# Nanobody loop swaps against an aldehyde-activating protein

The starting design is a 117-residue nanobody with no well-defined position on its target, an aldehyde-activating protein from a Pseudomonadota bacterium. All structures and binding effects described here are computed predictions, and none has been measured.

Target sequence: MSMSYQGGCACGAIRYEISAEPLASVDCYCRDCQKESGTGHESHMVFPHAAVKLIGRGKGWEMTADSGNKKTRFFCSTCGSPVYMTFGMMPDMFAIRAASLDDPSRYNPQVITYKKRAHAWAQLNPNVPAFDEMPLR

Starting nanobody: QVQLQESGGGLVQAGGSLRLSCAASGSTSSVNNYGWYRQAPGKQRELVAVIMNSYKYYADSVKGRFTISRDNAKNTVYLQMDSLRPEDTAVYYCNALVFGHDFGAYWGQGTQVTVSS

Predicted complex (target, then binder):
Amino acid sequence: MSMSYQGGCACGAIRYEISAEPLASVDCYCRDCQKESGTGHESHMVFPHAAVKLIGRGKGWEMTADSGNKKTRFFCSTCGSPVYMTFGMMPDMFAIRAASLDDPSRYNPQVITYKKRAHAWAQLNPNVPAFDEMPLR
Amino acid sequence: QVQLQESGGGLVQAGGSLRLSCAASGSTSSVNNYGWYRQAPGKQRELVAVIMNSYKYYADSVKGRFTISRDNAKNTVYLQMDSLRPEDTAVYYCNALVFGHDFGAYWGQGTQVTVSS
């Protein structure tokens, strides 16, 4: 029996409960992820959308990634916290920011992306497989 | 970089079976997630199945009929398609999923599956 993943924004206006294990756990060092997180990288977990109960709704900001894929990042319009993301090509997937978990110690990254964009002050775990960049095709 | 090559498509009568294969080569040690998508003429590409570590996900239209699996020693992902229906007719694409800032997917060239009634 697995425990659900619970979390939300800082002020509580957005809350989620997810009744599945993550499909992917990723540390991304691209510049967009750095700007969004306000630090050297962004950590997120991907789940089946059907397993997610979401209370409240974030304000969305859509971007087109280098690959041409569309990604929408949602943040709380009250407190500004980035909380979750959705993907245009995979609408059945739902991603959370690991920092939005009630218990962030449950996060364990499986892969690092855009390693080449990491700054010298970042300390990357050498045991996590890494890509220098994402594929362009 | 990861390169993907699909095989196993073909013509089959309704109710029949096919097994698609997707051989992955290149820098595959960092890619643990694979999916199968399909696209019928004039339709949007749709997700069919995903394998992520031990987790398997299936679209509702194929649950109970299709099985995704992998052989890590051969770097190969399979889609076993049973009880095929004419609406399963499509080009089937394998991809390698790397979630991050970007939905980073490596795509194969596709293999045609045609199910006759």

Residues are numbered sequentially along each chain, without an antibody numbering scheme. Each step alters the binding loops (CDR1, CDR2 or CDR3) of the working design, the best so far, and is compared with it. When a design has no reliable placement, its residues cannot be assigned target contacts.

## Side chains of CDR3 and CDR2

Step 1 makes the swap F99V in CDR3, trading an aromatic ring with no known partner for a small branched side chain. Predicted binding is essentially unchanged, and the starting design is kept. The nanobody's position remains uncertain, so removing this ring is not enough to settle it.

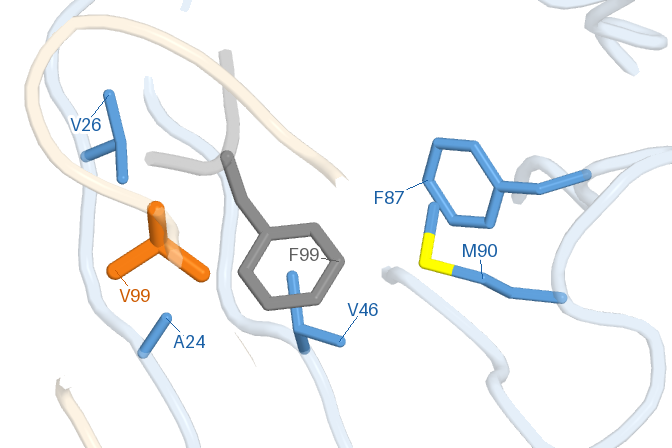
F99V is shown with the old side chain in gray, the new one in orange, and target residues A24, V26, V46, F87 and M90 in blue. In every panel, a dashed line is a polar contact in that particular model; the text follows the consensus of the predictions, so the two can differ.

Step 2 combines M52F in CDR2 with F99M and H101Y in CDR3, adding a ring at 52, removing one at 99 and enlarging one at 101. The variant is predicted to bind more weakly. No dependable contacts are available to explain the loss.

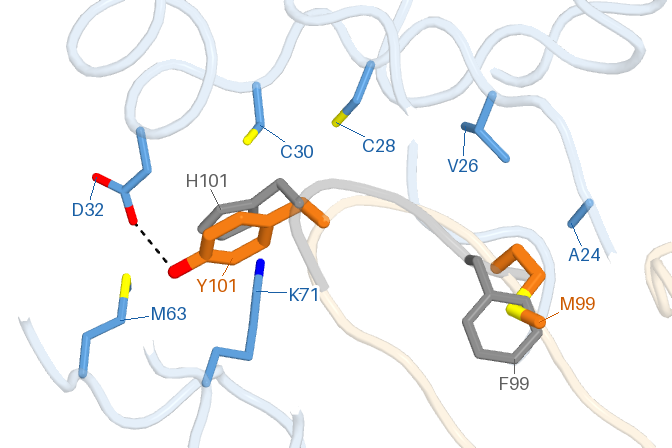
H101Y and F99M appear with target residues including A24, V26, C28, C30 and K71.

Step 3 puts a negative charge into CDR3 with V98E. Predicted affinity stays about level, and the swap is not retained. With the nanobody still unplaced, this says little about whether the target tolerates an acid here.

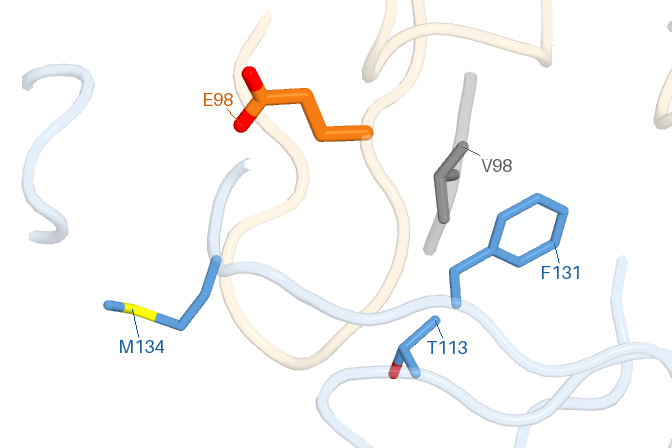
V98E is drawn with target T113, F131 and M134.

In step 4, N53H and Y57D change CDR2, replacing an amide with an imidazole and an aromatic ring with a short acid. Predicted binding is reduced. The variant has no settled position, and either swap could be responsible.

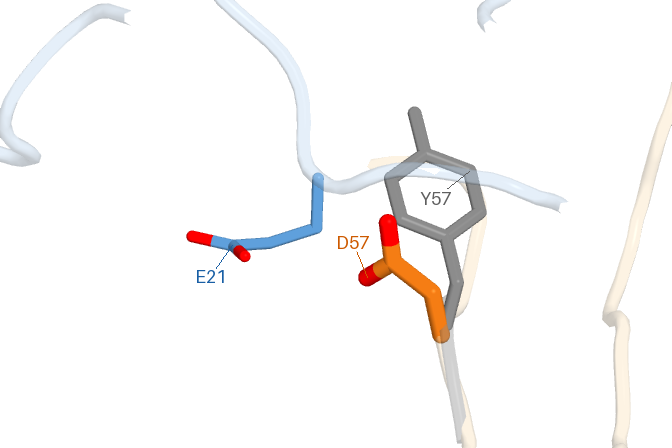
Y57D is shown with target E21, with the old binder laid onto the new pose.

Step 5 pairs Y55E in CDR2 with V98T in CDR3, making both positions more polar. Predicted affinity is lower. Losing nonpolar surface may matter, but there are no reliable contacts to support that reading.

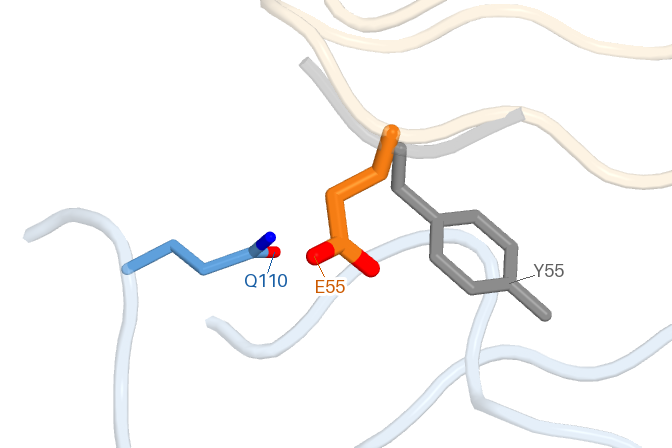
Y55E appears with target Q110, with the old binder superimposed on the new pose.

## CDR1 and the neighbouring loops

Step 6 alters all three loops: S30T adds a methyl group in CDR1, Y57E puts an acid in CDR2, and F103I replaces a CDR3 ring with a branched hydrocarbon. This design is predicted to bind more weakly. Its placement is unresolved, as is the cause of the decline.

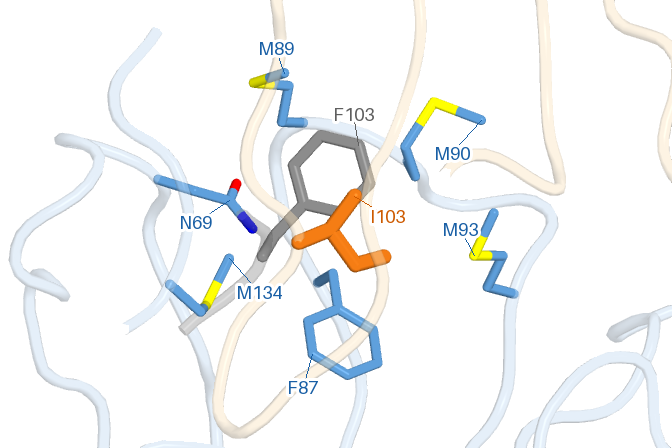
F103I is drawn with target N69, F87, M89, M90, M93 and M134.

Step 7 makes G100T and F103M in CDR3, restricting the backbone at 100 and giving 103 a flexible nonpolar side chain. There is no appreciable change in predicted binding. The pair does not establish a binding position and is set aside.

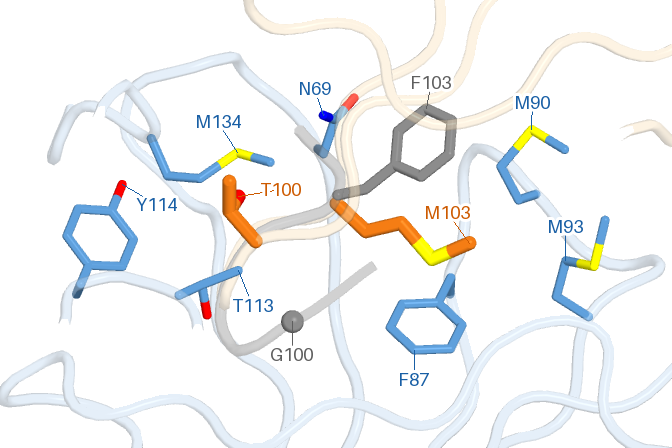
F103M and G100T are shown with target residues including F87, M90, M93, T113 and Y114.

Step 8 is the conservative CDR2 swap S54T, which keeps the hydroxyl and adds a methyl group. Predicted affinity is about the same, so serine stays. The new threonine only grazes target Q110, probably too lightly to matter.

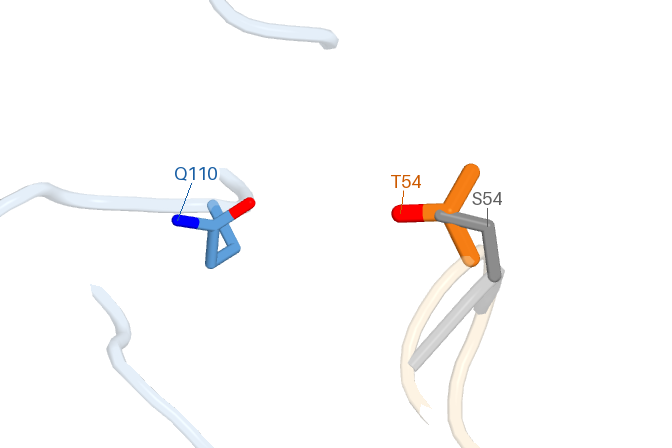
S54T appears with target Q110, with the old binder overlaid on the new pose.

Step 9 brings together Y55K in CDR2 and F99Y and D102N in CDR3, shifting the net charge in the positive direction and adding a hydroxyl to the ring at 99. Predicted binding is reduced. The model offers no trustworthy interface from which to infer why.

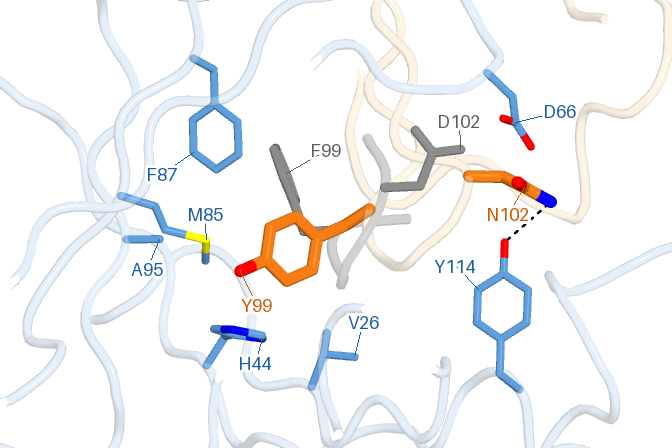
F99Y and D102N are drawn with target residues including V26, H44, D66, F87 and Y114.

In step 10, S30P constrains the CDR1 backbone with a proline. The swap leaves predicted affinity roughly where it was and is not carried forward. Stiffening this point does not fix the nanobody's orientation.

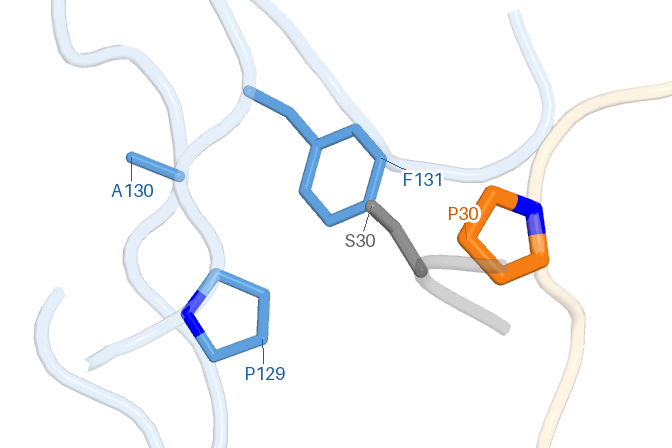
S30P is shown with target P129, A130 and F131.

Step 11 combines V31T in CDR1, Y57D in CDR2 and G104F in CDR3, where a large ring replaces a residue with no side chain. The result is lower predicted affinity, again without a definite placement. Y57D also features in step 4, but neither step isolates it.

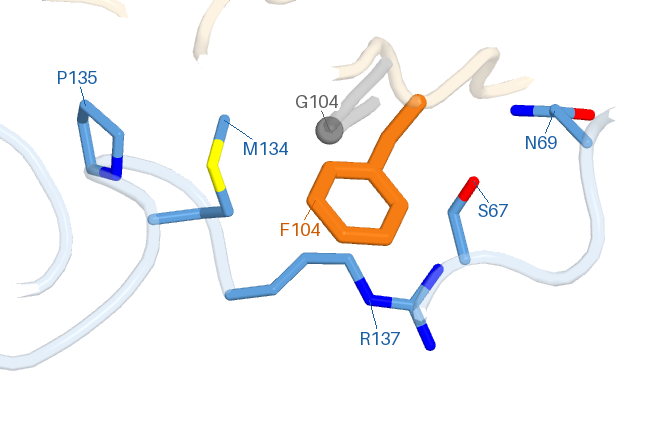
G104F appears with target S67, N69, M134, P135 and R137.

Step 12 removes a hydroxyl from CDR2 with Y57F, and an imidazole and a charge from CDR3 with H101L and D102N. The variant is predicted to bind more weakly, so the starting sequence remains the working design. Any of the lost polar groups could matter, but no contacts distinguish among them.

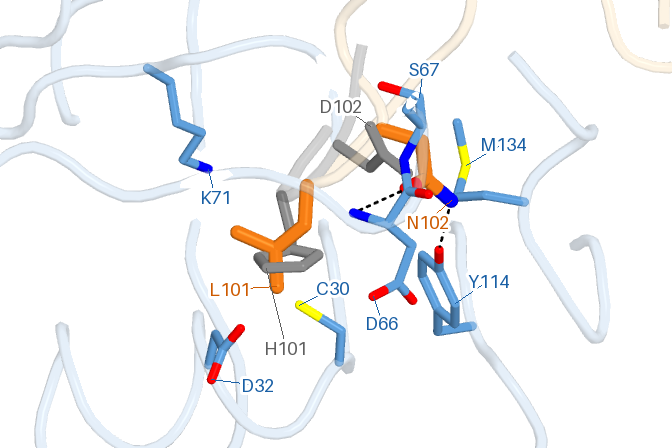
H101L and D102N are drawn with target residues including C30, D66, S67, K71 and Y114.

## CDR3 positions 99, 103 and 104

Step 13 makes F103M and G104L, putting two nonaromatic hydrophobic residues side by side where the old ones have no assignable partners. The variant is predicted to bind far more tightly and becomes the working design.

The nanobody now has a defined position. Its M103 lies against target F87, M90 and M93 and forms a backbone hydrogen bond to target N69, while its L104 rests on target M134. Methionine can bend to fit such a nonpolar cluster, and leucine offers packing surface that glycine lacks. Because F103M brings no gain alongside G100T in step 7, L104 or its pairing with M103 is the likely source, although neither swap is tested alone.

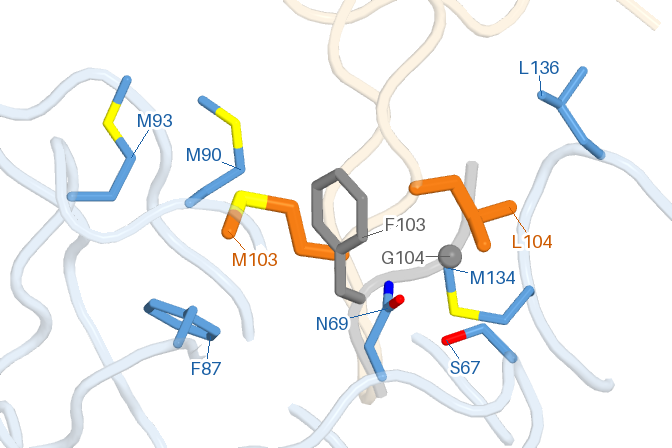
F103M and G104L are shown with target residues including N69, F87, M90, M93 and M134.

Step 14 introduces Y57D in CDR2 with F99R and L104Y in CDR3. In the working design, binder Y57 touches target A20 and P48, binder F99 touches target A24 and V46, and binder L104 touches target M134. Predicted affinity is far lower, and the swaps are discarded. The defined placement is lost as well. Two charges replace rings that faced nonpolar residues, which is probably costly, and tyrosine may be too bulky at 104. Their separate effects are unknown.

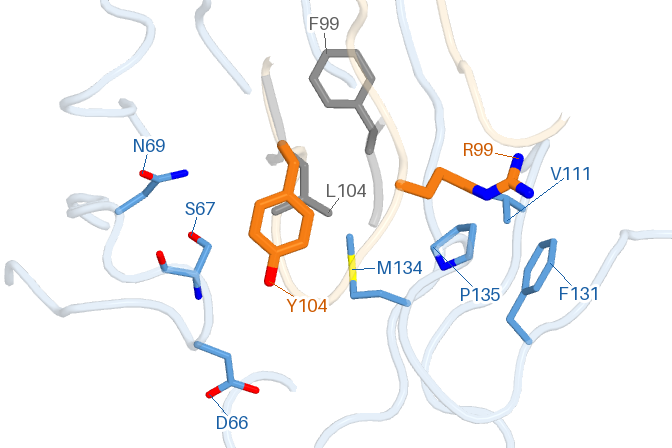
F99R and L104Y appear with target residues including S67, N69, V111 and M134, with the variant laid onto the earlier design's pose.

Step 15 applies F99V alone, removing the ring that lies against target A24 and V46. Predicted binding is improved, and V99 joins the working design.

The valine contacts A24 and V26 on a target strand. Elsewhere, binder S27, N32 and L97 gain packing against target L136, A24 and M93, respectively, although binder N32 loses its hydrogen bond to the backbone of target L23. A compact side chain may let the surrounding loops settle closer. The same swap is neutral in step 1, which suggests that its value depends on the interface formed with M103 and L104.

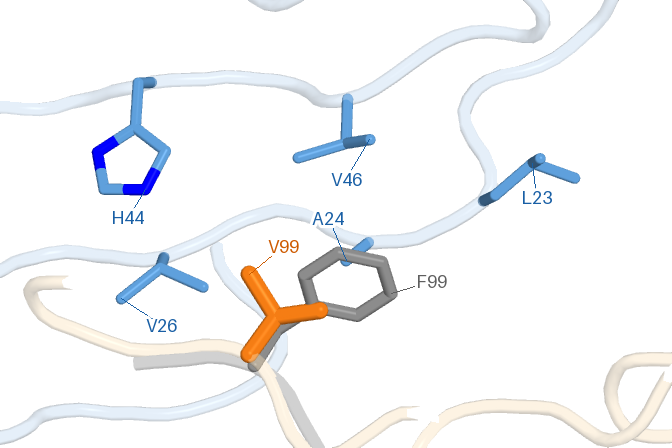
F99V is drawn with target L23, A24, V26, H44 and V46.

Step 16 shortens the same residue with V99G, deleting the side chain that meets target A24 and V26. This variant is predicted to bind far more weakly, so valine stays. The nanobody can no longer be placed reliably. Glycine probably leaves the nonpolar patch unfilled and makes the loop more mobile.

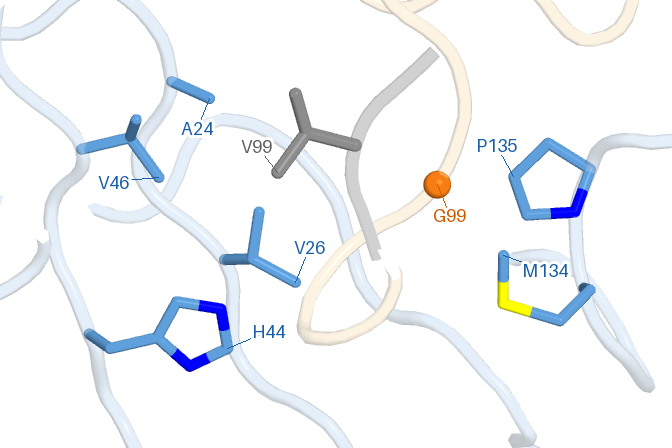
V99G is shown with target residues including A24, V26, H44 and V46.

## Polar groups across the loops

Step 17 pairs N32I in CDR1 with D102T in CDR3. Binder N32 touches target A24, while binder D102 lies against target A65 and hydrogen-bonds to target S67. Predicted affinity is lower, and neither swap is kept.

Binder I32 reaches target A24 and V111, and binder T102 meets target A65 and K71 but lacks the bond to S67. Binder H101 gains a hydrogen bond to target K71 but leaves target Y114, and binder S27 and L97 lose their packing with target L136 and M93. These losses plausibly outweigh the new contacts, though they cannot be assigned to one swap.

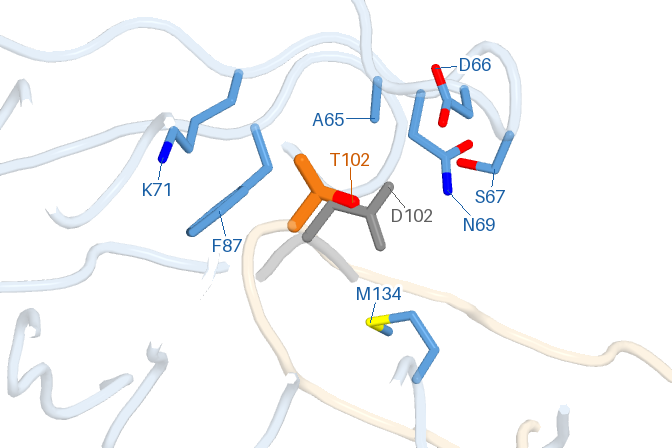
D102T appears with target residues including A65, D66, S67, N69 and K71.

Step 18 places a serine in each loop with N33S, M52S and G100S. Beforehand, binder N33 hydrogen-bonds to the backbone of target L23, binder M52 touches target L23 and Q110, and the backbone of binder G100 bonds to target H44. The variant is predicted to bind more tightly, and all three swaps are adopted.

Binder S33 only brushes target L23, but binder S52 now bonds to that residue's backbone as well as packing against it. Binder S100 keeps the bond to target H44, adds one to target T113, and sits against target T113 and M134. Binder Y55, Y57 and V99 also gain contacts with target A20, A51 and V46, respectively. Serine's small size may allow a closer fit while still supplying hydrogen bonds, but no single swap can be credited. Threonine at 100 shows no benefit in step 7, on a design that lacks a settled position.

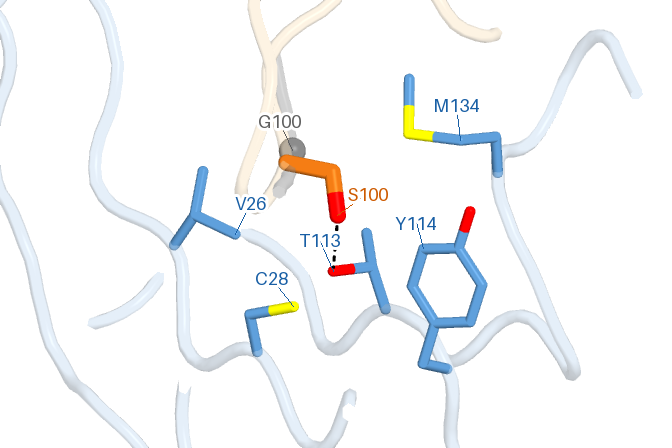
G100S is drawn with target V26, C28, T113, Y114 and M134.

## The whole interface

The best design overall comes from step 18 and carries N33S, M52S, F99V, G100S, F103M and G104L. Its interface is modelled with confidence, and its predicted affinity is far higher than that of the starting nanobody.

Final nanobody: QVQLQESGGGLVQAGGSLRLSCAASGSTSSVNSYGWYRQAPGKQRELVAVISNSYKYYADSVKGRFTISRDNAKNTVYLQMDSLRPEDTAVYYCNALVVSHDMLAYWGQGTQVTVSS

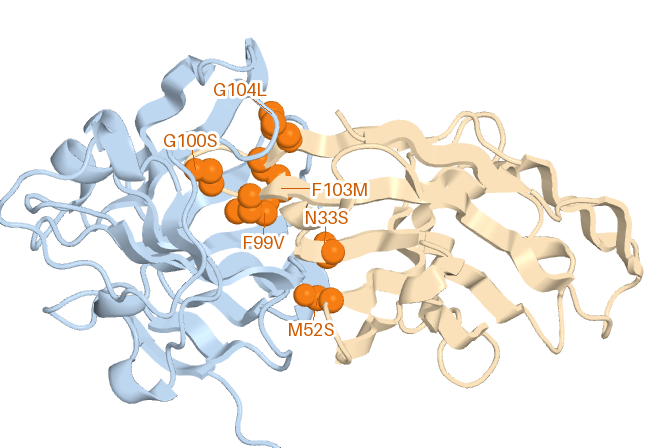
The final complex is shown with the target in pale blue, the binder in pale orange and the side chains that differ from the start as orange spheres.

The predictions favor an interface led by CDR3, with nonaromatic hydrophobic side chains of suitable size. Binder position 103 suits a flexible methionine against target V46, F87, M90 and M93, position 104 a leucine against target M134, and position 99 a compact valine against target A24, V26 and V46. Binder framework residues Y37 and W107 also cover target M90, while binder S30 and V98 meet target P135 and L136.

Around this core, the predictions favor short polar side chains: binder S52 bonded to the backbone of target L23, binder S100 to target T113, and binder D102 to target S67. They also favor keeping binder Y55 and Y57 beside target A20, and binder H101 against target C28, C30 and Y114. Every variant that changes binder position 55, 57, 101 or 102 has lower predicted affinity, though always with other swaps present.

The clearest thing to avoid is glycine at binder position 99. On the less direct evidence of combined swaps, the predictions also disfavor charges at 55, 57 and 99 and aromatic rings at 104.